Nanobody mutations against a PTS system fructose IIA component from Erysipelothrix

Target sequence: MIGIIVTGHGRFAEGLSSSVELIAGAQPQYKSVLFLEESGPEKLSSDLKEAIAEVNTGEGVLVFTDLKGGTPFKESVMIAMNHTDVHVLAGTNLPMLLEASLMRLSEPAIYDFAKSLAETGASQVELFEMPEAEEASDDFSDGI

Starting nanobody, numbered sequentially along the chain: EVQLVESGGGLVQAGGSLRLSCVASGITFNPPLMAWYRQPPGNERDWVATIVFNSTRYADSVKGRFTVSRDNAKNTLYLQMNSLEPEDTATYYCWDRIRNIWGQGTLVTVSS

Predicted structure:
């Protein structure tokens, strides 16, 4: 199945992955790669290459990064430039990882799947707003 | 407290169609990780379909005949069942994976 790598500043990857494990269970072909204060770009690149190789069984790898343009993103893109089966996402949130983890067995081409995941992530970011008062009031008030 | 209520089951002739509904109450938006299961008479529950945010997946026995969809405005999950066969006779349940809650079920009977 498609391999999953999560990487980001500090414990970003570890934190999101703990939520994935809680909700979706233990995930095969799934690795977190941390970018800690003491880490440099060279160590991060080496760790990413190793993790990508570990999770890639021939169906490709999705790399989920935190900030677009940050070091985890840039190092991941540099690796993907040399591998047509590695795709990089940025601005990762929990919905993206849950859909990826739960649906990667049945999915079409890895690129189309990656695009769908980006759409999911964007669609799940919202400010809660109260429903219109008249509509909500109508639904409950008329029951008197 | 979140509750799931299925409806739309009934008696239908083979080749017919039904649309099942699963309404989530006690919440202002649809649960994002949902599934449909069915329990044929005298058997265990079998997986039918899963919806996870924007992705759907179907059991081989229903692929091409059944479609899952959502109406977020109504907090409702749908199962559109077409080209029904007698083997589709079962009580159908919706499931919220995050909360691990089930609806009461709705009976579908497909006559030959």
């Amino acid at each position: 199945m498609i391999g999953i790598i999560v990487t980001g500043h500090g414990r970003f990857a570890e934190g999101l992955s703990s939520s994935v494990e809680l909700i979706a269970g233990a995930q095969p072909q799934y690795k977190s790669v941390l970018f800690l204060e003491e880490s440099g770009p060279e160590k991060l690149s080496s760790d990413l290459k190793e993790a990508i190789a570990e999770v890639n069984t021939g169906e490709g790898v999705l790399v989920f990064t935190d900030l677009k343009g940050g070091t985890p993103f840039k190092e991941s893109v540099m690796i993907a430039m040399n591998h047509t089966d590695v795709h990089v996402l940025a601005g990762t949130n929990l919905p993206m990882l849950l859909e990826a983890s739960l649906m990667r067995l049945s999915e079409p081409a890895i690129y189309d799947f990656a695009k769908s995941l980006a759409e999911t992530g964007a669609s799940q970011v919202e400010l809660f707003e109260m429903p219109e008062a008249e509509e909500a009031s109508d639904d409950f008030s008329d029951g008197i | 407290e979140v509750q799931l209520v299925e409806s739309g089951g009934g008696l239908v002739q083979a080749g017919g169609s039904l649309r099942l509904s699963c309404v989530a109450s006690g919440i202002t938006f649809n649960p994002p990780l949902m599934a449909w299961y069915r329990q044929p008479p005298g058997n265990e529950r079998d997986w039918v379909a899963t919806i996870v945010f924007n992705s759907t997946r179907y059991a081989d026995s229903v692929k091409g005949r059944f479609t899952v969809s959502r109406d977020n405005a109504k907090n409702t999950l749908y199962l559109q069942m077409n080209s029904l066969e007698p083997e589709d006779t079962a009580t159908y349940y919706c499931w919220d994976r995050i909360r691990n809650i089930w609806g009461q079920g709705t009976l579908v009977t497909v006559s030959s």

All structures and binding outcomes here are computed predictions, not measurements.

Step 1. Once F to L at position 53 and S to Q at position 55 are adopted, both in CDR2, the nanobody is predicted to bind far more loosely. Its F53 rests against target helix residues P95, L98, E99, T120 and Q124, while its S55 hydrogen-bonds to target E99 and packs against M103. The variant cannot be placed reliably, and the two mutations cannot be judged separately. The starting sequence remains the working design.

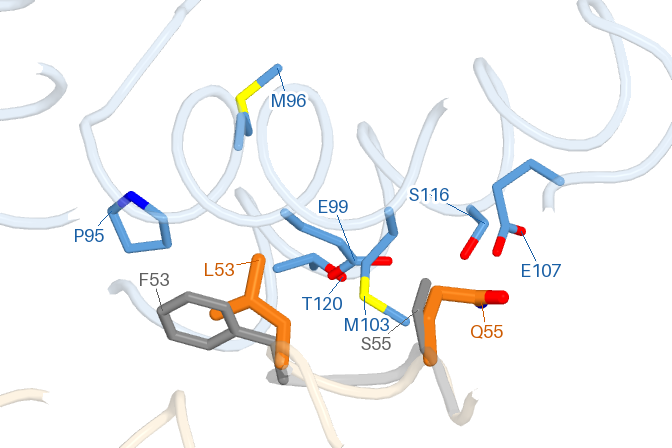
F to L at 53 and S to Q at 55, laid onto the earlier design's pose near target P95, E99, M103 and T120, with old side chains gray, new ones orange and target residues blue. In every panel, a dashed line is a polar contact in that particular model; a bond that most other predictions lack is treated as absent in the text.

Step 2. If S to P at position 55 is tested alone, it should come out far behind the working design. No dependable binding pose emerges. Proline removes the hydroxyl that bonds to target E99 and restricts the loop's backbone, and either could explain the loss. S55 stays.

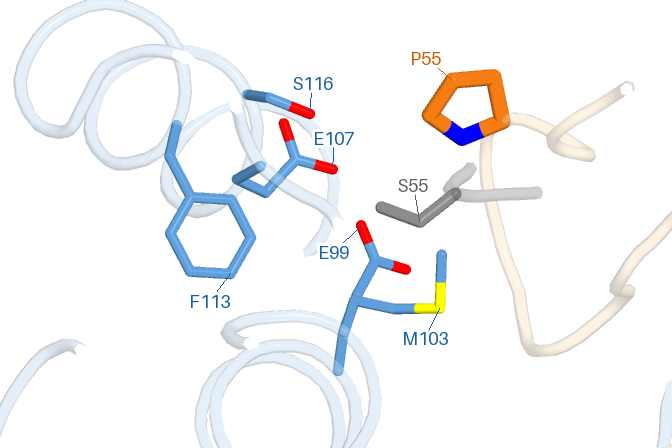
S to P at 55, beside target E99, M103 and E107.

Step 3. When N to T at position 54 is introduced, predicted binding declines. This CDR2 asparagine hydrogen-bonds to target E99 through its backbone and also bonds to T120. The variant's placement is uncertain, but threonine, shorter and branched near the backbone, may be unable to maintain that arrangement. The mutation is dropped.

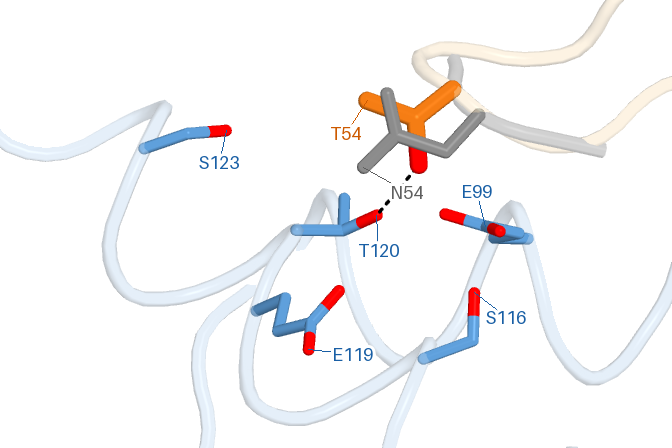
N to T at 54, near target E99, S116, E119 and T120.

Step 4. Once F to L at position 53 is combined with I to L at position 98, the nanobody is expected to bind far more loosely. Its I98, in CDR3, only grazes target I23, whereas F53 lies against five target residues. That makes the missing ring the likelier cause, though the pairing and the lack of a trustworthy pose leave this open. Neither mutation is kept.

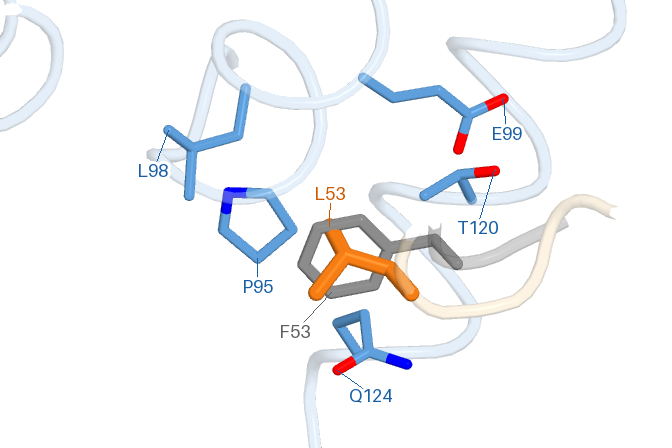
F to L at 53, among target P95, L98, E99, T120 and Q124.

Step 5. If F to L at position 53 is tested with S to T at position 55, the pair should fall far behind the working design. Threonine keeps a hydroxyl that could in principle bond to target E99, yet the variant finds no settled pose. All three variants carrying L53 fare badly, which casts suspicion on leucine without isolating it. The working design is unchanged.

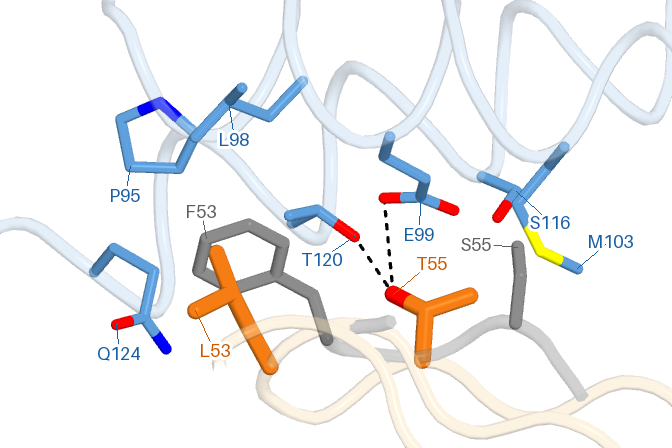
F to L at 53 and S to T at 55, near target P95, E99, M103 and T120.

Step 6. When P to N at position 32 is introduced, predicted binding improves. The CDR1 proline has no lasting contact with the target, and asparagine only brushes target Q124. Elsewhere, the nanobody's S55 gains a backbone hydrogen bond to target E99, while its L33 stops packing against L102. Removing a rigid proline may let the loops settle differently, which would make the benefit indirect. N32 joins the working design.

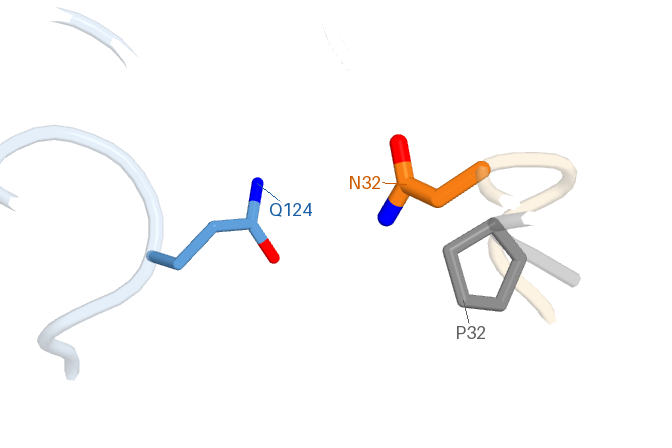
P to N at 32, beside target Q124.

Step 7. Once S to N at position 55 is adopted, the nanobody is predicted to bind more loosely. Serine now bonds to target E99 through both its backbone and its side chain. Asparagine still lies against E99 and M103 but makes neither bond. Polarity alone seems insufficient here, probably because serine's short reach sets the geometry. S55 is retained.

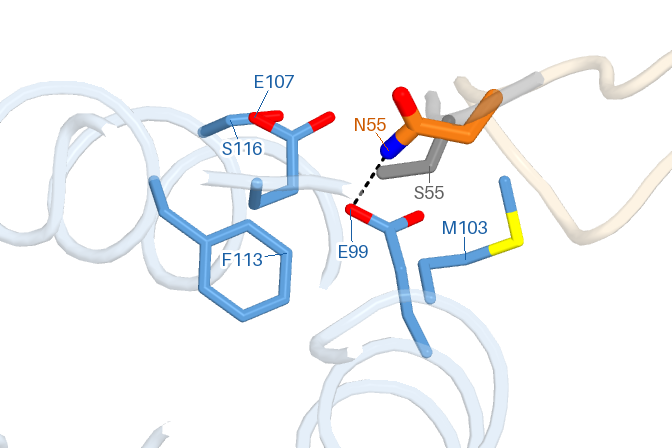
S to N at 55, beside target E99, M103 and E107.

Step 8. If V to F at position 52 is tested, it should come out far behind the working design. This CDR2 valine fits against E99, L102 and M103 on one target helix. With phenylalanine there is no reliable pose, suggesting that the ring is too large for the space and keeps the loop from seating. V52 stays.

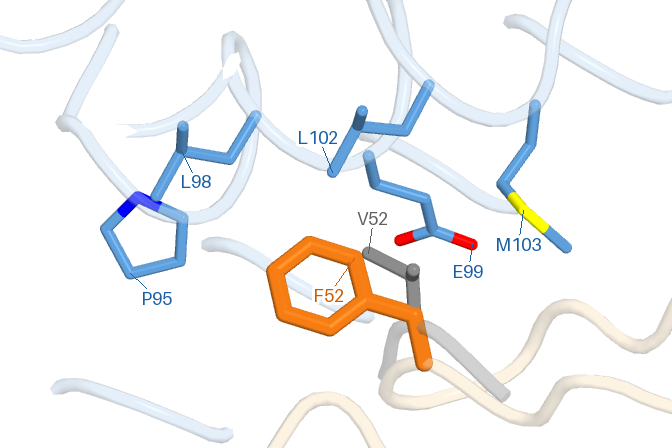
V to F at 52, facing target E99, L102 and M103.

Step 9. When G to D at position 26 is introduced, computed binding improves. Neither residue makes a steady contact with the target from this CDR1 position, so the contacts do not explain the gain. Aspartate adds a charge and is less flexible than glycine, but any effect on the loop is conjecture. D26 is carried forward.

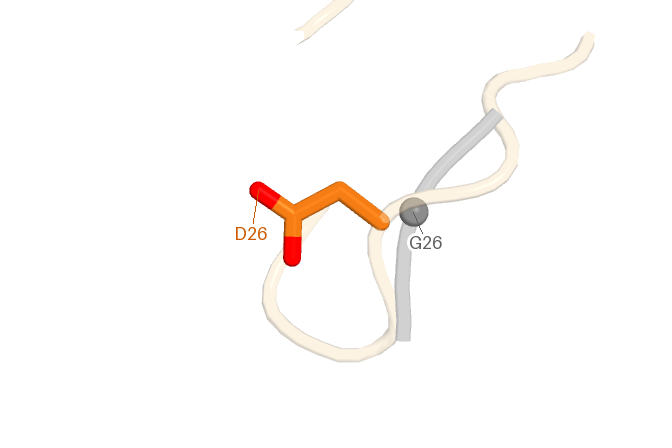
G to D at 26, with no target residue close enough to be drawn.

Step 10. Once N to R at position 54 and R to S at position 57 are adopted, the nanobody is predicted to bind more tightly. R54 keeps the backbone bond to target E99 and trades the hydrogen bond to T120 for one to S116. It also packs along E119 and T120 and forms a salt bridge with E119, as suits a long, positive side chain near a glutamate. At position 57, also in CDR2, packing against target S106 gives way to light contact with M103 and S106, while the nanobody's T50 comes to rest on M103. The salt bridge is a plausible source of the gain, but neither mutation is tested alone. Both enter the working design.

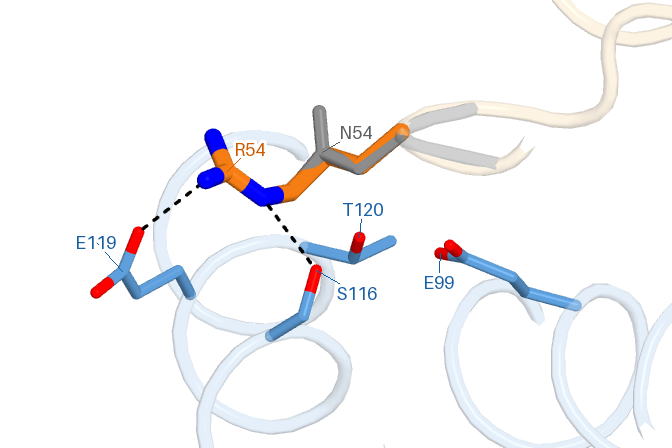
N to R at 54, near target E99, S116, E119 and T120.

Step 11. If F to H at position 53 is tested with S to T at position 57, the pair should land far behind the working design. Histidine touches the same target residues that phenylalanine now does: P95, E99, T120 and Q124. The nanobody's T57 packs against target M103, while its T50 loses that contact. A smaller, more polar ring may cover its patch less well, though the change at 57 could also contribute. Both are discarded.

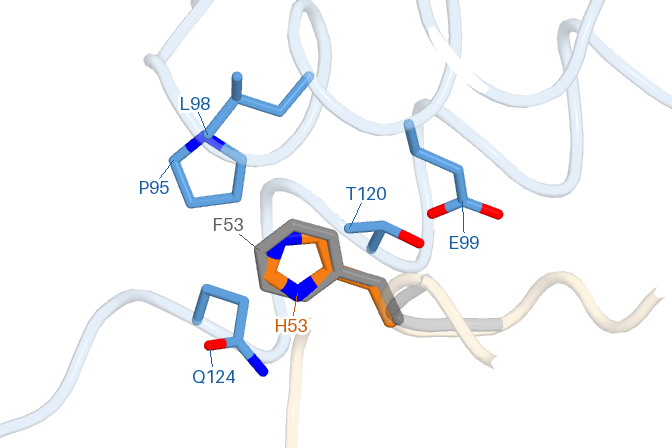
F to H at 53, among target P95, L98, E99, T120 and Q124.

Step 12. When S to F at position 55 is introduced, predicted binding declines sharply. Serine by now hydrogen-bonds to target E107 as well as E99. Phenylalanine spreads across E99, M103, E107, F113 and S116 but forms none of those bonds, and the nanobody's T50 loses its packing on M103. Broader contact apparently cannot compensate for leaving two glutamates without their hydrogen-bond donor. S55 stays.

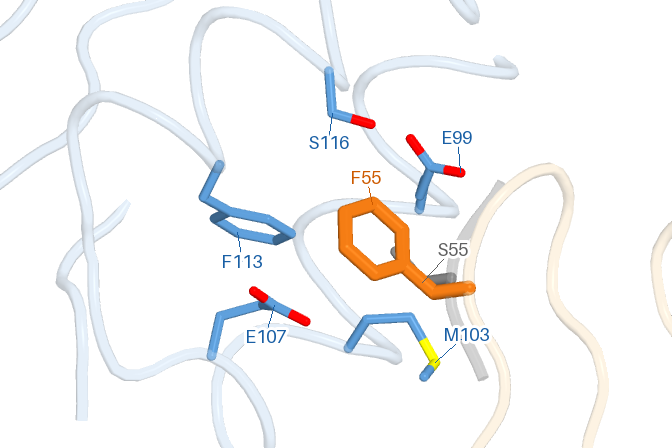
S to F at 55, near target E99, M103, E107, F113 and S116.

Step 13. Once T to E at position 50 is adopted, the nanobody is expected to bind more loosely. This CDR2 threonine packs against target M103, which glutamate only skims. The nanobody's S57 moves into closer contact with M103, without rescuing the result. A charged group is probably a poor neighbor for the nonpolar methionine, so T50 is kept.

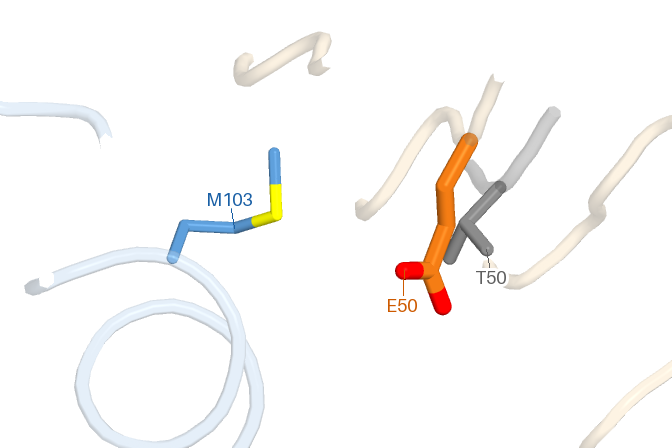
T to E at 50, beside target M103.

Step 14. If F to G at position 53 is tested, it should trail the working design by a wide margin. Glycine removes the whole side chain that covers target P95, E99, T120 and Q124, and the variant has no dependable pose. As a single mutation, it shows directly that the prediction depends on this position, presumably through packing, though a looser backbone may also matter. It is not kept.

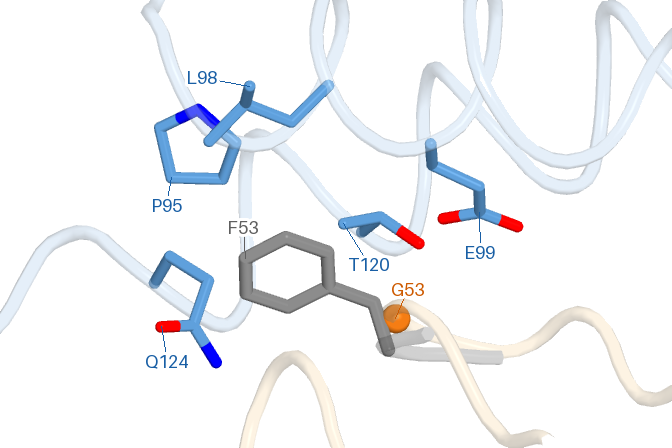
F to G at 53, near target P95, L98, E99, T120 and Q124.

Step 15. When F to N at position 53 is introduced, modelled binding declines steeply. Again the nanobody cannot be placed with any certainty. An amide could in principle bond to target E99, T120 or Q124, but this patch seems to favor a broad nonpolar face over a small polar group. F53 stays.

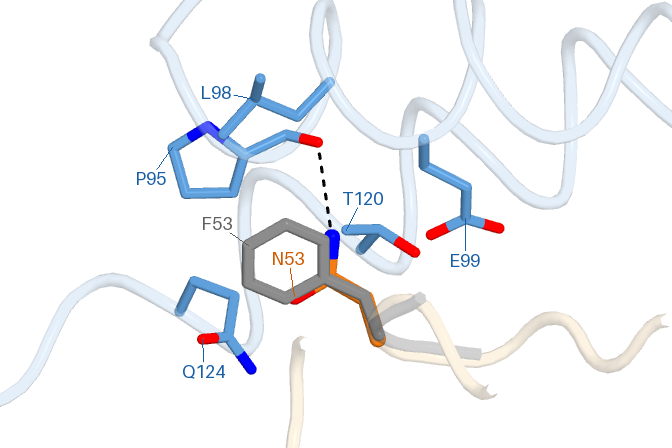
F to N at 53, near target P95, L98, E99, T120 and Q124.

Step 16. Once V to Y at position 52 and F to M at position 53 are adopted, the nanobody is predicted to bind far more loosely. No reliable pose is found. Tyrosine probably crowds target E99, L102 and M103, as phenylalanine seems to in step 8, while methionine offers a flexible chain in place of a flat ring. Either could be responsible, and neither is carried forward.

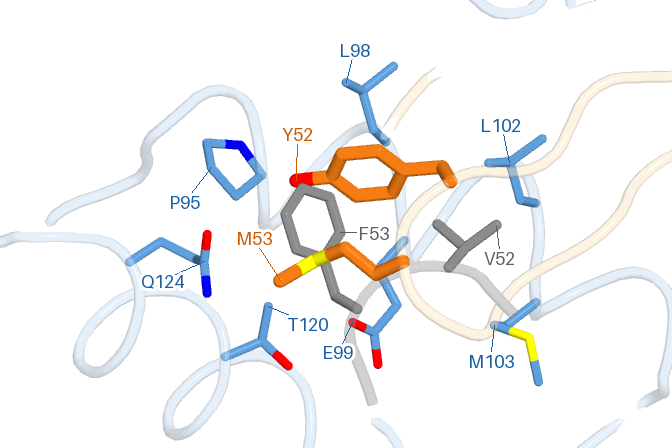
V to Y at 52 and F to M at 53, near target P95, E99, L102, M103 and T120.

Step 17. If R to Y at position 97 is tested, it should come out behind the working design. This CDR3 arginine hydrogen-bonds to the backbone of target I23 and packs against I23 and L102. Tyrosine retains only a faint contact with I23. The nanobody also loses the packing of its I27 on target P131 and its T50 on M103. Arginine's long, flexible chain and donor tip seem to reach where a rigid ring cannot, so R97 stays.

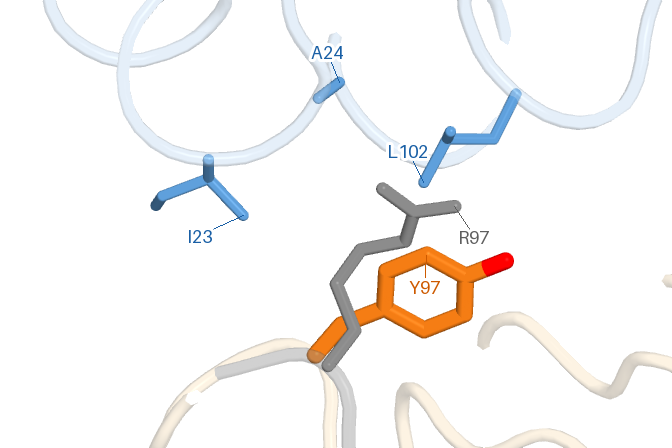
R to Y at 97, near target I23, A24 and L102.

Step 18. When F to V at position 53 is introduced, predicted binding drops a long way. Valine still touches target P95, E99, T120 and Q124, but contacts fall away elsewhere: the nanobody's I27 leaves P131, its T50 leaves M103, and its R54 no longer bonds to S116. Being nonpolar is apparently not enough, and the full ring may help hold the whole nanobody in position. The mutation is dropped.

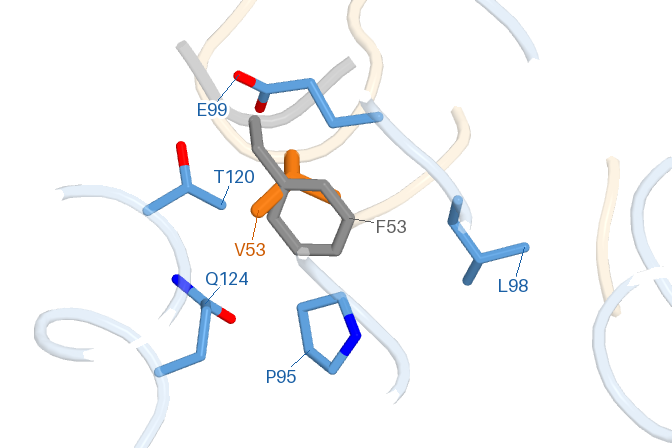
F to V at 53, among target P95, L98, E99, T120 and Q124.

The best design overall is the one from step 10, carrying G to D at position 26, P to N at position 32, N to R at position 54 and R to S at position 57. It is predicted to bind far better than the starting nanobody, with a confidently modelled interface.

Final sequence: EVQLVESGGGLVQAGGSLRLSCVASDITFNPNLMAWYRQPPGNERDWVATIVFRSTSYADSVKGRFTVSRDNAKNTLYLQMNSLEPEDTATYYCWDRIRNIWGQGTLVTVSS

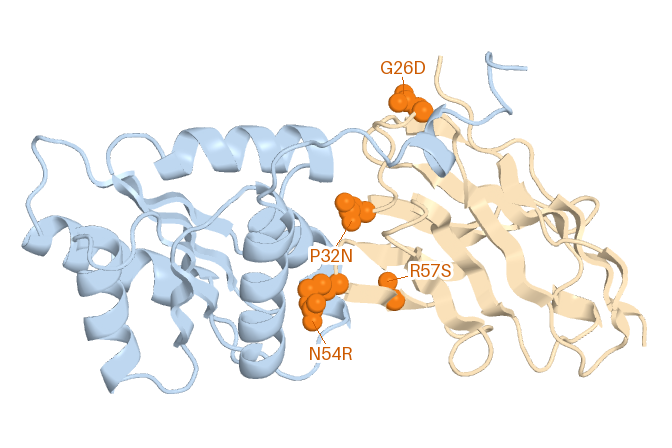
The whole final complex, with the target pale blue, the nanobody pale orange and the side chains that differ from the start as orange spheres.

Against this target, the predictions favor an interface carried by nanobody positions 52 to 55, seated around target E99. Position 52 suits a compact nonpolar valine against L102 and M103. Position 53 suits phenylalanine over P95, E99, T120 and Q124, and every variant that replaces it fares far worse. At 54, arginine bonds to S116 and pairs with E119, although its benefit is seen only together with serine at 57. Position 55 suits a small serine that hydrogen-bonds to E99 and E107.

Around that core, the predictions favor threonine at 50 against target M103 and arginine at 97 reaching I23 and L102, while the nanobody's I27 rests on target M130 and P131. N32 and D26 in CDR1 help with little or no direct contact. They disfavor aromatic bulk at 52, smaller or more polar residues at 53, threonine at 54, proline or larger side chains at 55, glutamate at 50 and tyrosine at 97. Touching as many target residues, or more, is no assurance of better predicted binding when the side chain's shape or hydrogen bonds are lost.